# Antibody variants against a Terasakiella HPt domain-containing protein

Target, an HPt domain-containing protein from Terasakiella: MTDQSEMLEKLKLLRERFTQRLKDTHTEISTWSGNSHITALIEICHKLAGTAGTYGYGELSVEMKTLELQLIDIKDQDLTDEQALTLYKKAEETIKNALK

Starting antibody Fv, numbered sequentially along each chain: VH: QVQLVQSGAEVKKPGASVKVSCKGSGYNFTRNRIHWVRQAPGQRLEWIGEINPKSGYPRYNQKFKGRVTLTVDISASTAYMELSSLRSEDTAVYYCARLSGEVPDNDIWGQGTLVTVSS VL: DVVMTQSPLSLPVTPGEPASISCRSSQSLSSRQGLSTLNWYLQKPGQSPQLLIYGVSDRFSGVPDRFSGSGSGTDFTLKISRVEAEDVGVYYCMQSNLRGVTFGQGTKVEIK

Structure prediction before any mutation:
């Protein structure tokens, strides 16, 4: 195999592992209820914003950065369970759309 | 069925206070904010404030800050709005409401409570 | 704070004709959070306000398809394709976000 061919295979493997991480993350968020998961959601958005572009998910990276900044702006606000659930579902849908 | 039922009409003199109740039924009362909105005769809808029943923390329209107090009694599934130092221009119908964002079946309004302030 | 400005404030209509109501916000309502919204309400005489349109353009359950909402940013429109006698009342736009709720001044629609 050429050096270029080996590099392409390693990138494909890393992208496949990242795609699986997106699926697992979507599943995790889908189980959340109540208003206690905002900090965890910020961490998820931060990590995805920083890594998704490397694996060909550039739009997801931008969307996750936008959501991260919005969540940081509101993290100390007095959110209802309904409001928190809305934010969880926005993150879920963003990840789901990236996987289409 | 989901509903918000308010206390009855009140007649008050200037300088008095009024406390309007809003009882929620048919849903988990702590899940959604309760908003208070008033409408003077012939006038626009005017937002007074909101309260998160789970935390008990209110937020007020700046116009009413200092005269309005919003509270909840979770065990009675009831929100309260108290307006003090009443003036004739406070004569209005006062509504409580759950206001919908992205879930439209959460938009429920109480029947309204007429508060009349007259000498 | 967000200020909502409606025009016209009074809208006499002939039944069967279209009607259009404009709503402007002092700040952009474009948000990816999903906690900001732009709604339209109808208040019929003697009644509590009733939801017509939520999320700019989505009709609430049971609202006739002659009602439609559109817009983005700071400019929003409610259209009634064919006004009926039962459509009389005061129409309000409303925005809500984490900082509060603001209503427009209202547009009184009445049969001329």
């Amino acid at each position: 195999m050429t050096d270029q061919s080996e590099m392409l295979e390693k990138l494909k493997l890393l992208r496949e592992r990242f795609t699986q991480r997106l699926k697992d993350t979507h599943t995790e968020i889908s189980t959340w209820s109540g208003n206690s998961h905002i900090t965890a959601l910020i961490e998820i958005c931060h990590k995805l914003a920083g890594t998704a572009g490397t694996y060909g998910y550039g739009e997801l990276s931008v969307e996750m950065k936008t959501l991260e900044l919005q969540l940081i702006d509101i993290k100390d606000q007095d959110l209802t369970d309904e409001q928190a659930l809305t934010l969880y579902k926005k993150a879920e849908e963003t990840i789901k759309n990236a996987l289409k | 069925q989901v509903q918000l039922v308010q206390s009855g009409a009140e007649v008050k003199k200037p300088g008095a206070s009024v406390k309007v109740s809003c009882k929620g039924s048919g849903y988990n009362f702590t899940r959604n904010r309760i908003h208070w909105v008033r409408q003077a005769p012939g006038q626009r809808l005017e937002w007074i404030g909101e309260i998160n029943p789970k935390s008990g923390y209110p937020r007020y329209n700046q116009k009413f800050k200092g005269r309005v107090t919003l509270t909840v009694d979770i065990s009675a599934s009831t929100a309260y709005m108290e307006l003090s130092s009443l003036r004739s221009e406070d004569t209005a119908v006062y509504y409580c409401a759950r206001l919908s964002g992205e879930v439209p079946d959460n938009d429920i309004w109480g029947q309204g409570t007429l508060v009349t302030v007259s000498s | 704070d967000v200020v909502m400005t409606q025009s016209p404030l009074s809208l006499p209509v002939t039944p069967g004709e279209p009607a259009s109501i404009s709503c402007r916000s002092s700040q952009s309502l474009s948000s990816r959070q999903g906690l900001s919204t732009l709604n339209w309400y109808l208040q019929k005489p003697g009644q509590s306000p009733q939801l017509l349109i939520y999320g700019v353009s989505d009709r609430f359950s049971g609202v006739p398809d002659r009602f439609s909402g559109s817009g983005s940013g700071t400019d929003f429109t409610l259209k009634i394709s064919r006004v009926e006698a039962e459509d009389v009342g005061v129409y309000y736009c409303m925005q809500s976000n984490l900082r509060g709720v603001t209503f427009g001044q209202g547009t009184k629609v009445e049969i001329k």

All structures and effects on binding were predicted by computer, and none was measured.

## 1. VH Arg31 to Lys

Changing VH Arg31 to Lys was predicted to impair binding relative to the starting design, which remained the reference. The backbone of this CDR-H1 arginine had hydrogen-bonded to the backbone of target Glu82, and the mutant could not be placed reliably on the target. Lysine offers the same backbone and charge, so that contact did not explain the drop.

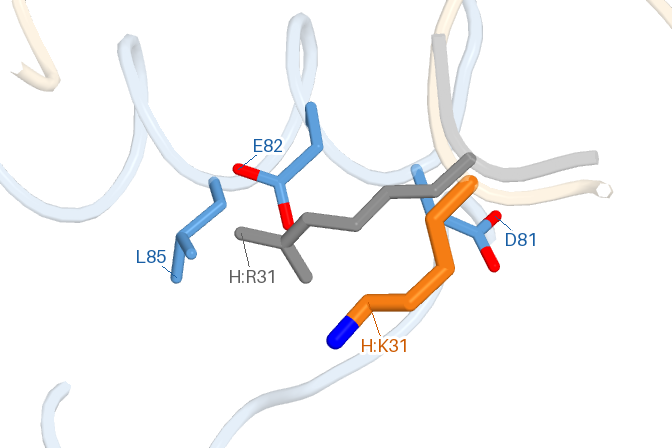
VH Arg31 to Lys beside target Asp81, Glu82 and Leu85, with the old side chain in gray, the new in orange and the target's residues in blue. These views use one predicted model apiece and draw its polar contacts as dashes; the text goes by what most predictions agree on, which may be fewer bonds.

## 2. VH Arg31 to Thr, Arg33 to His and Ser55 to Tyr

Computed binding went down with VH Arg31 to Thr, Arg33 to His and Ser55 to Tyr. In the reference, VH Arg33 lay against target Thr80 and Gln83, and VH Ser55 hydrogen-bonded to target Asp78. A bulky tyrosine might not reproduce serine's bond, but the mutant's position was uncertain and the three effects could not be separated.

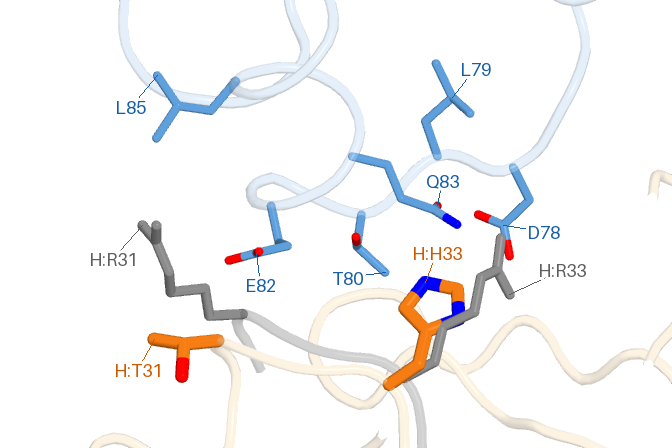
VH Arg33 to His and Arg31 to Thr, overlaid on the reference pose, near target Asp78, Thr80, Glu82 and Gln83.

## 3. VH Arg31 to Thr and Tyr57 to Val, VL Leu35 to Ser

Combining VH Arg31 to Thr, VH Tyr57 to Val and VL Leu35 to Ser lowered computed binding. VH Tyr57 had rested on target Asp78, and VL Leu35 on target Gln83, Thr86 and Leu87. Shorter side chains probably covered less of these surfaces, although no dependable model of the complex showed which change mattered.

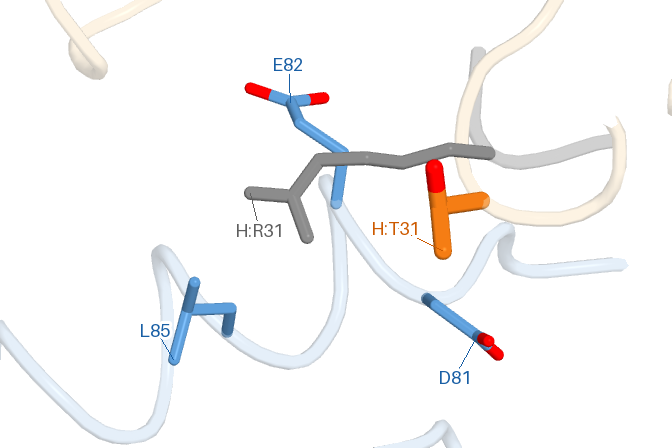
VH Arg31 to Thr beside target Asp81, Glu82 and Leu85.

## 4. VL Leu98 to Gly

VL Leu98 to Gly was predicted to impair binding. This CDR-L3 leucine had sat against target Ile74 and Leu79, and without it the binding mode was unresolved. Glycine has no side chain to bury and makes a loop more flexible, so the likely cost was the loss of a well-held hydrophobic contact.

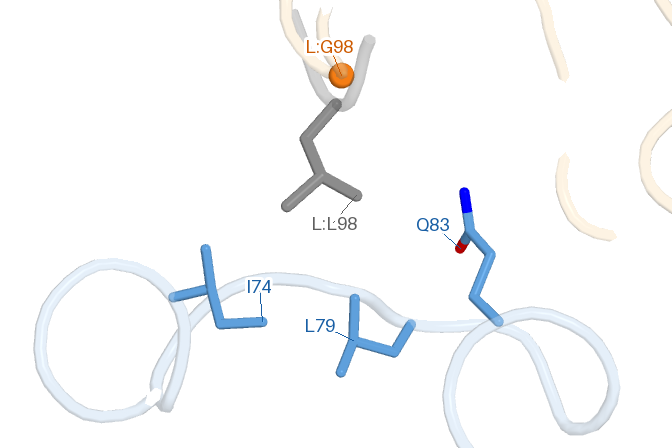
VL Leu98 to Gly, overlaid on the reference pose, with target Ile74, Leu79 and Gln83.

## 5. VH Arg33 to Ala

With VH Arg33 to Ala, computed binding went up sharply. The arginine had pressed against target Thr80 and Gln83 and hydrogen-bonded to Gln83 and the Asp78 backbone, whereas alanine only grazed Thr80. Meanwhile VH Asn52 gained a hydrogen bond to the backbone of target Leu79. The long side chain, despite its own bonds, may have kept the target loop from settling against CDR-H2. This mutant became the reference.

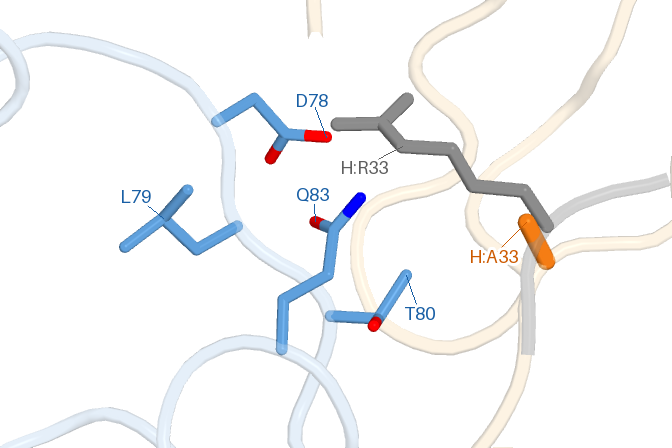
VH Arg33 to Ala beside target Asp78, Leu79, Thr80 and Gln83.

## 6. VL Leu35 to His

VL Leu35 to His brought a large fall in computed binding. The CDR-L1 leucine had covered a helical face formed by target Gln83, Thr86 and Leu87. The mutant had no trustworthy placement, but a flat, polar ring plausibly suited that partly hydrophobic surface less well than an aliphatic side chain.

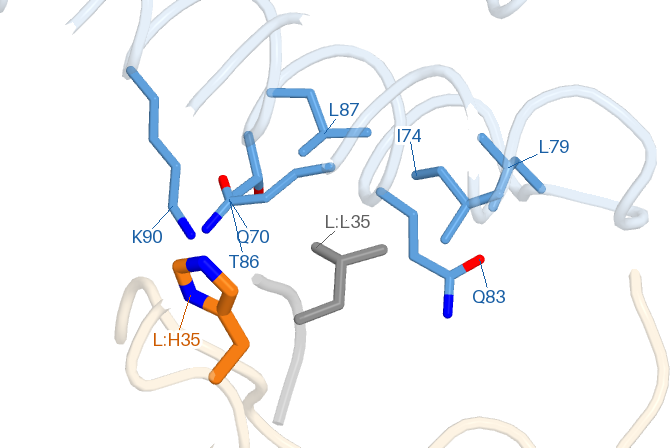
VL Leu35 to His, overlaid on the reference pose, among target residues including Gln83, Thr86 and Leu87.

## 7. VH Asn52 to Trp

Mutating VH Asn52 to Trp was predicted to impair binding severely. The asparagine had nestled against target Asp78 and Thr80, hydrogen-bonding to Asp78 and the Leu79 backbone. Tryptophan was probably too large for this spot and could not copy the amide's bonding pattern, though the mutant's own contacts remained uncertain.

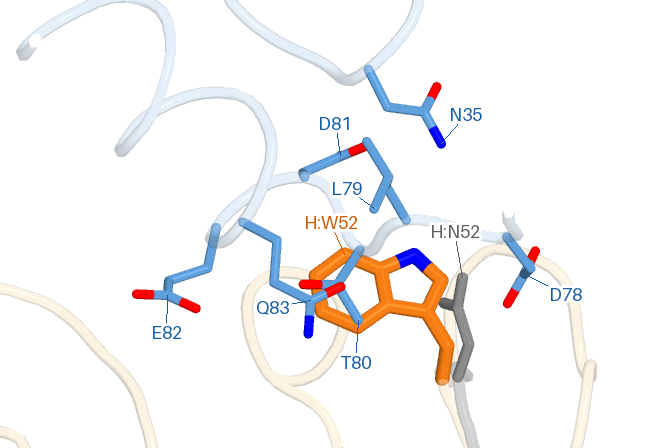
VH Asn52 to Trp, overlaid on the reference pose, near target Asp78, Leu79 and Thr80.

## 8. VH Arg59 to Lys, VL Leu35 to Glu

The pairing of VH Arg59 to Lys with VL Leu35 to Glu sent computed binding down. VH Arg59 had hydrogen-bonded to the backbone of target Asp78, while lysine merely brushed Gln77 and Asp78. VL Glu35 gave up leucine's packing on target Gln83, Thr86 and Leu87 for marginal contact with Gln70 and Lys90.

Elsewhere, VL Leu98 gained contact with target Gln83, and VH Glu102 lost its salt bridge to target Lys90. The result fitted a preference for a nonpolar residue at VL position 35, but neither mutation was tested alone.

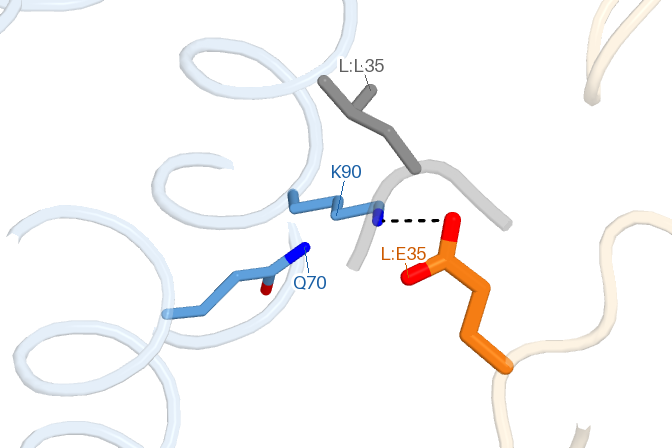
VL Leu35 to Glu near target Gln70 and Lys90, with the reference binder overlaid on the mutant's pose.

## 9. VH Asn32 to His, VL Gln33 to Arg

Together, VH Asn32 to His and VL Gln33 to Arg were predicted to impair binding. Histidine lay against target Glu82 as asparagine had, and the VL change traded a faint contact with target Gln70 for one with Asp73. VL Leu35 also lost its packing against target Thr86, so the cost may have been indirect.

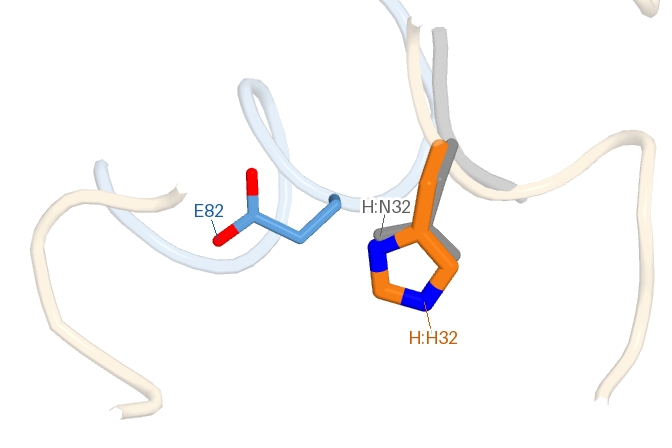
VH Asn32 to His beside target Glu82.

## 10. VH Ala33 to Leu

Computed binding dropped steeply on changing VH Ala33 to Leu. Alanine had only just reached target Thr80, and the leucine mutant found no well-defined position. Since both charged arginine and nonpolar leucine fared much worse than alanine, limited room seemed a better explanation than polarity.

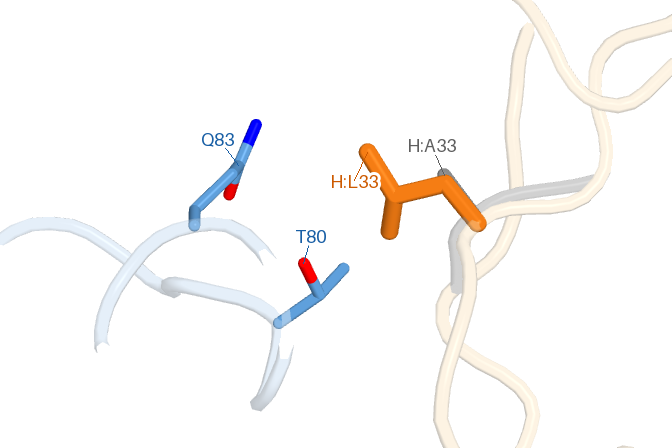
VH Ala33 to Leu, overlaid on the reference pose, with target Thr80 and Gln83.

## 11. VH Ser55 to Ala

VH Ser55 to Ala was predicted to impair binding greatly. It removed only the hydroxyl that had hydrogen-bonded to target Asp78, yet the complex could no longer be modelled with confidence. So large an effect from so small a change suggested that this bond helped anchor CDR-H2 on the acidic loop.

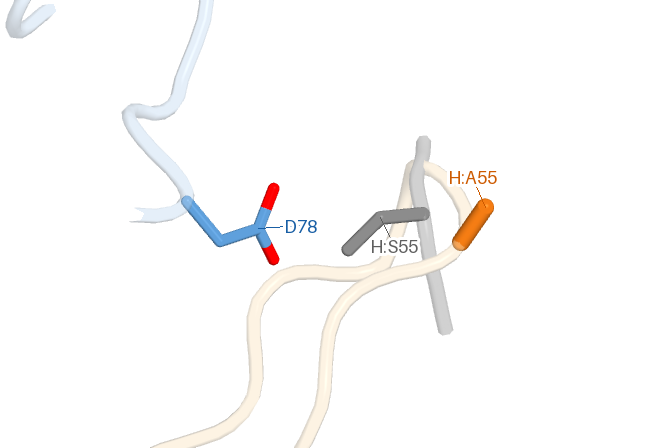
VH Ser55 to Ala beside target Asp78.

## 12. VH Asn52 to Pro, Lys54 to His and Arg59 to Tyr

A mutant carrying VH Asn52 to Pro, Lys54 to His and Arg59 to Tyr had far lower computed binding. The original residues had supplied hydrogen bonds to target Asp78 and Leu79 and, from the lysine, a salt bridge to target Asp81. Proline cannot donate a hydrogen bond, and histidine and tyrosine are largely uncharged. Any of these changes could have contributed, and the new geometry was too uncertain to interpret.

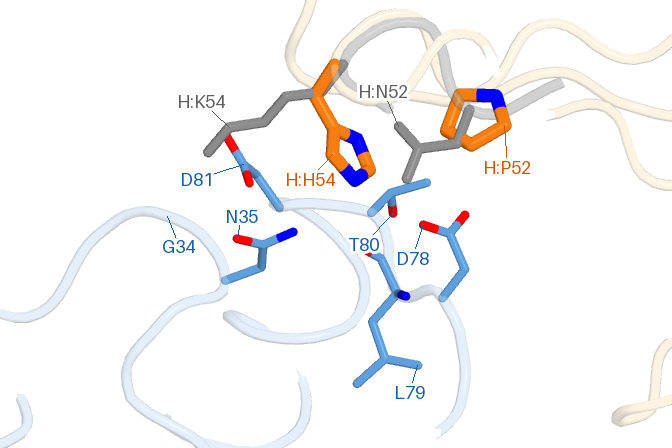
VH Lys54 to His and Asn52 to Pro, overlaid on the reference pose, near target Asn35 and Asp78 through Asp81.

## 13. VH Arg31 to Ser and Ala33 to Asn

With VH Arg31 to Ser and Ala33 to Asn, computed binding went down a long way. The old residues had made a backbone bond to target Glu82 and a light contact with Thr80, respectively, and no reliable arrangement emerged for their replacements. Crowding at VH position 33 was again plausible, but the serine's share was unknown.

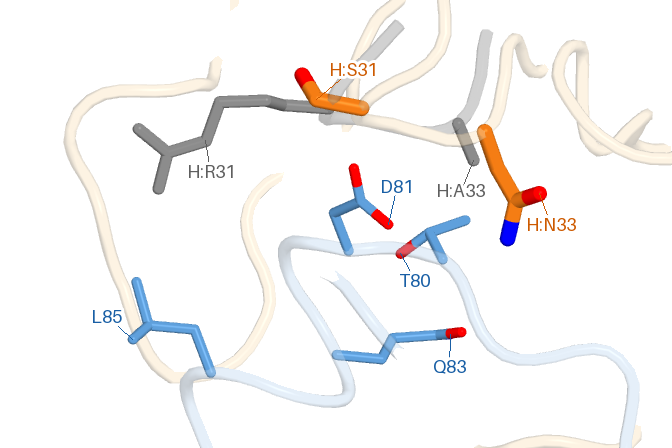
VH Arg31 to Ser and Ala33 to Asn with target Thr80, Asp81, Gln83 and Leu85.

## 14. VL Arg32 to Ser, Gln33 to Leu and Gly34 to Leu

The CDR-L1 mutations VL Arg32 to Ser, Gln33 to Leu and Gly34 to Leu were predicted to improve binding. VL Gly34 had offered a backbone hydrogen bond to target Lys90, whereas leucine there lay among target Leu67, Gln70, Leu71, Ile74, Leu87 and Lys90. VL Arg32 and Gln33 had both skimmed target Gln70. VL Ser32 now made a backbone hydrogen bond to it, and VL Leu33 had no persistent contact.

VH Arg31 also gained a backbone-to-backbone bond with target Asp81. Covering the largely hydrophobic helical patch was a likely source of the gain, though no mutant isolated it. All three mutations passed into the new reference.

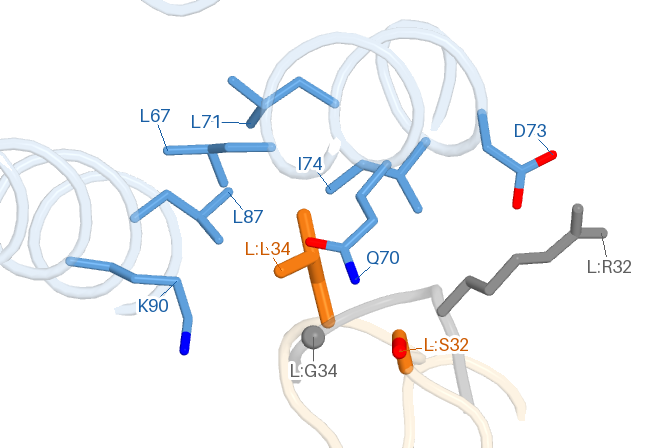
VL Gly34 to Leu and Arg32 to Ser near target Leu67, Gln70, Leu71, Ile74, Leu87 and Lys90.

## 15. VH Asn52 to Glu and Tyr57 to Ile, VL Leu34 to Val

Computed binding fell heavily with VH Asn52 to Glu, VH Tyr57 to Ile and VL Leu34 to Val. Both VH residues had contacted target Asp78, which a glutamate might repel, and the shorter valine might not reach as far into the patch around target Leu71 and Leu87. With three changes and no credible docked structure, both explanations stayed tentative.

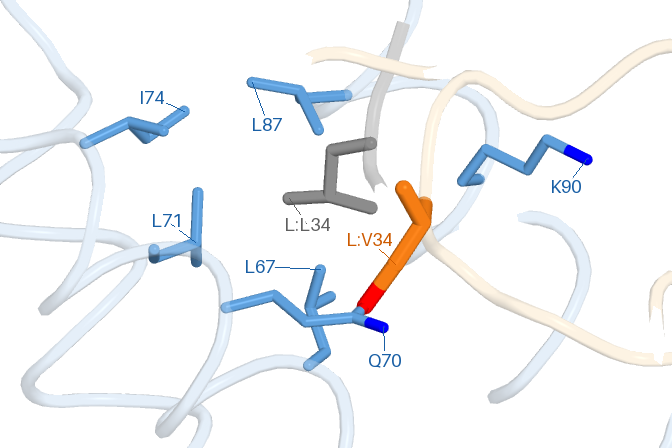
VL Leu34 to Val among target Leu67, Gln70, Leu71, Ile74, Leu87 and Lys90.

## 16. VH Tyr57 to Lys, VL Ser32 to Arg

VH Tyr57 to Lys, together with VL Ser32 to Arg, raised computed binding. Lysine rested on target Asp78 as tyrosine had, and the restored arginine kept the backbone bond to target Gln70. VH Lys54 gained a hydrogen bond to target Asn35, while the salt bridge from VH Glu102 to target Lys90 disappeared. Added positive charge may have suited this acidic surface, although neither new residue formed a salt bridge. Both mutations were carried into the reference.

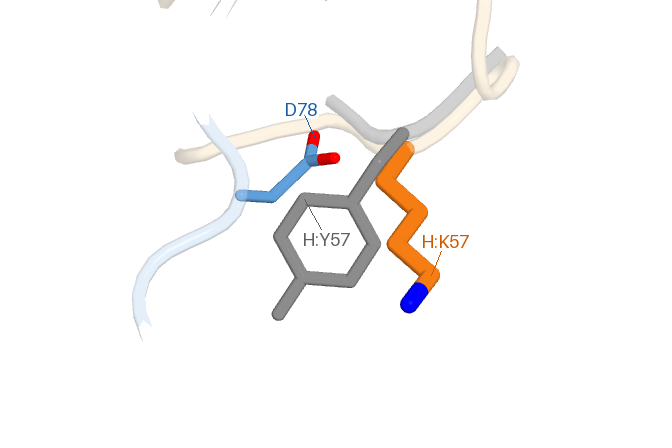
VH Tyr57 to Lys beside target Asp78.

## 17. VH Arg31 to Val

VH Arg31 to Val left computed binding about the same and was not retained. Valine preserved the backbone bond and packing with target Glu82 and added a backbone bond to Asp81. VH Arg59 regained its bond to the target Asp78 backbone, and VH Glu102 its salt bridge to target Lys90, without net benefit. The arginine side chain thus seemed dispensable in this background, leaving the earlier lysine result unexplained.

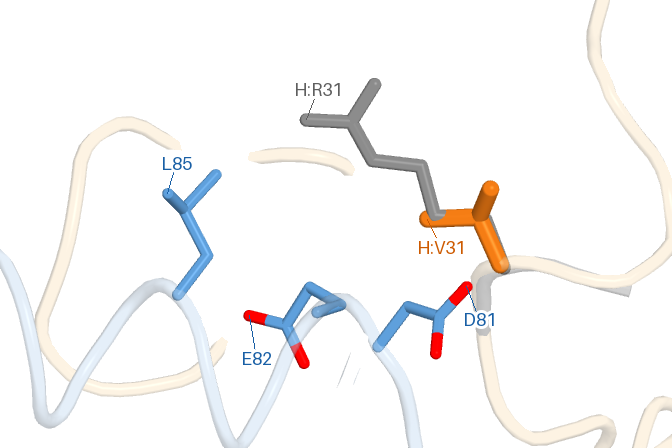
VH Arg31 to Val beside target Asp81, Glu82 and Leu85.

## 18. VL Arg32 to Gln

Predicted binding held roughly steady after VL Arg32 to Gln, and the reference was unchanged. Glutamine made no lasting contact, and the backbone hydrogen bonds from VL positions 31 and 32 to target Gln70 were lost. Those bonds apparently contributed little.

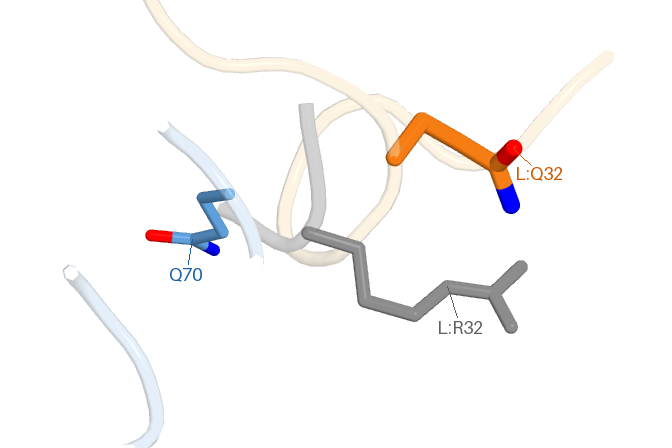
VL Arg32 to Gln beside target Gln70.

## The final design and what the predictions favored

The best design overall was mutant 16: VH: QVQLVQSGAEVKKPGASVKVSCKGSGYNFTRNAIHWVRQAPGQRLEWIGEINPKSGKPRYNQKFKGRVTLTVDISASTAYMELSSLRSEDTAVYYCARLSGEVPDNDIWGQGTLVTVSS VL: DVVMTQSPLSLPVTPGEPASISCRSSQSLSSRLLLSTLNWYLQKPGQSPQLLIYGVSDRFSGVPDRFSGSGSGTDFTLKISRVEAEDVGVYYCMQSNLRGVTFGQGTKVEIK

It differed from the start by VH Arg33 to Ala, VH Tyr57 to Lys, VL Gln33 to Leu and VL Gly34 to Leu. Its computed binding was far better than the starting design's, and its interface was predicted with moderate confidence.

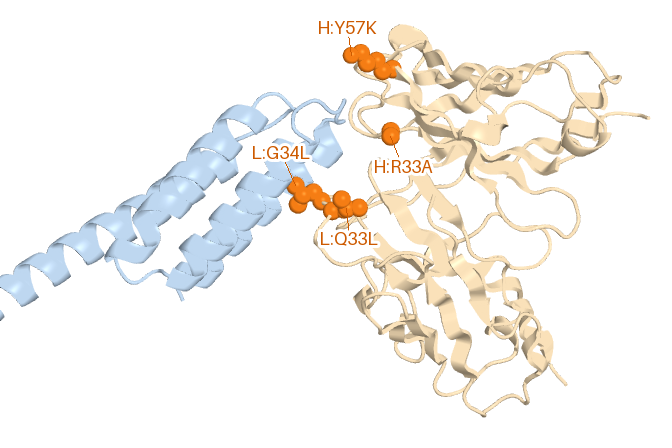
The final complex, with the target in pale blue, the binder in pale orange and the side chains that differ from the start as orange spheres.

Against target Asp78 through Asp81, the predictions favored small hydrogen-bonding side chains, VH Asn52 and Ser55, with alanine at VH position 33 apparently leaving room for the loop. The best design added positive charge around them, with VH Lys54 paired to target Asp81 and VH Lys57 against target Asp78, although neither was tested alone.

On the target's helices, they favored aliphatic side chains: VL Leu34 in the patch around target Leu71 and Leu87, VL Leu35 on target Gln83, Thr86 and Leu87, and VL Leu98 between target Ile74 and the loop residue Leu79. Single mutations supported the last two, while VL Leu34 was only ever changed in combination.

VH position 31 tolerated valine, VL position 32 tolerated glutamine, and the salt bridge to target Lys90 appeared optional. The predictions argued for avoiding bulk at VH positions 33 and 52, loss of the VH Ser55 hydroxyl, polar replacements for VL Leu35 and removal of the VL Leu98 side chain.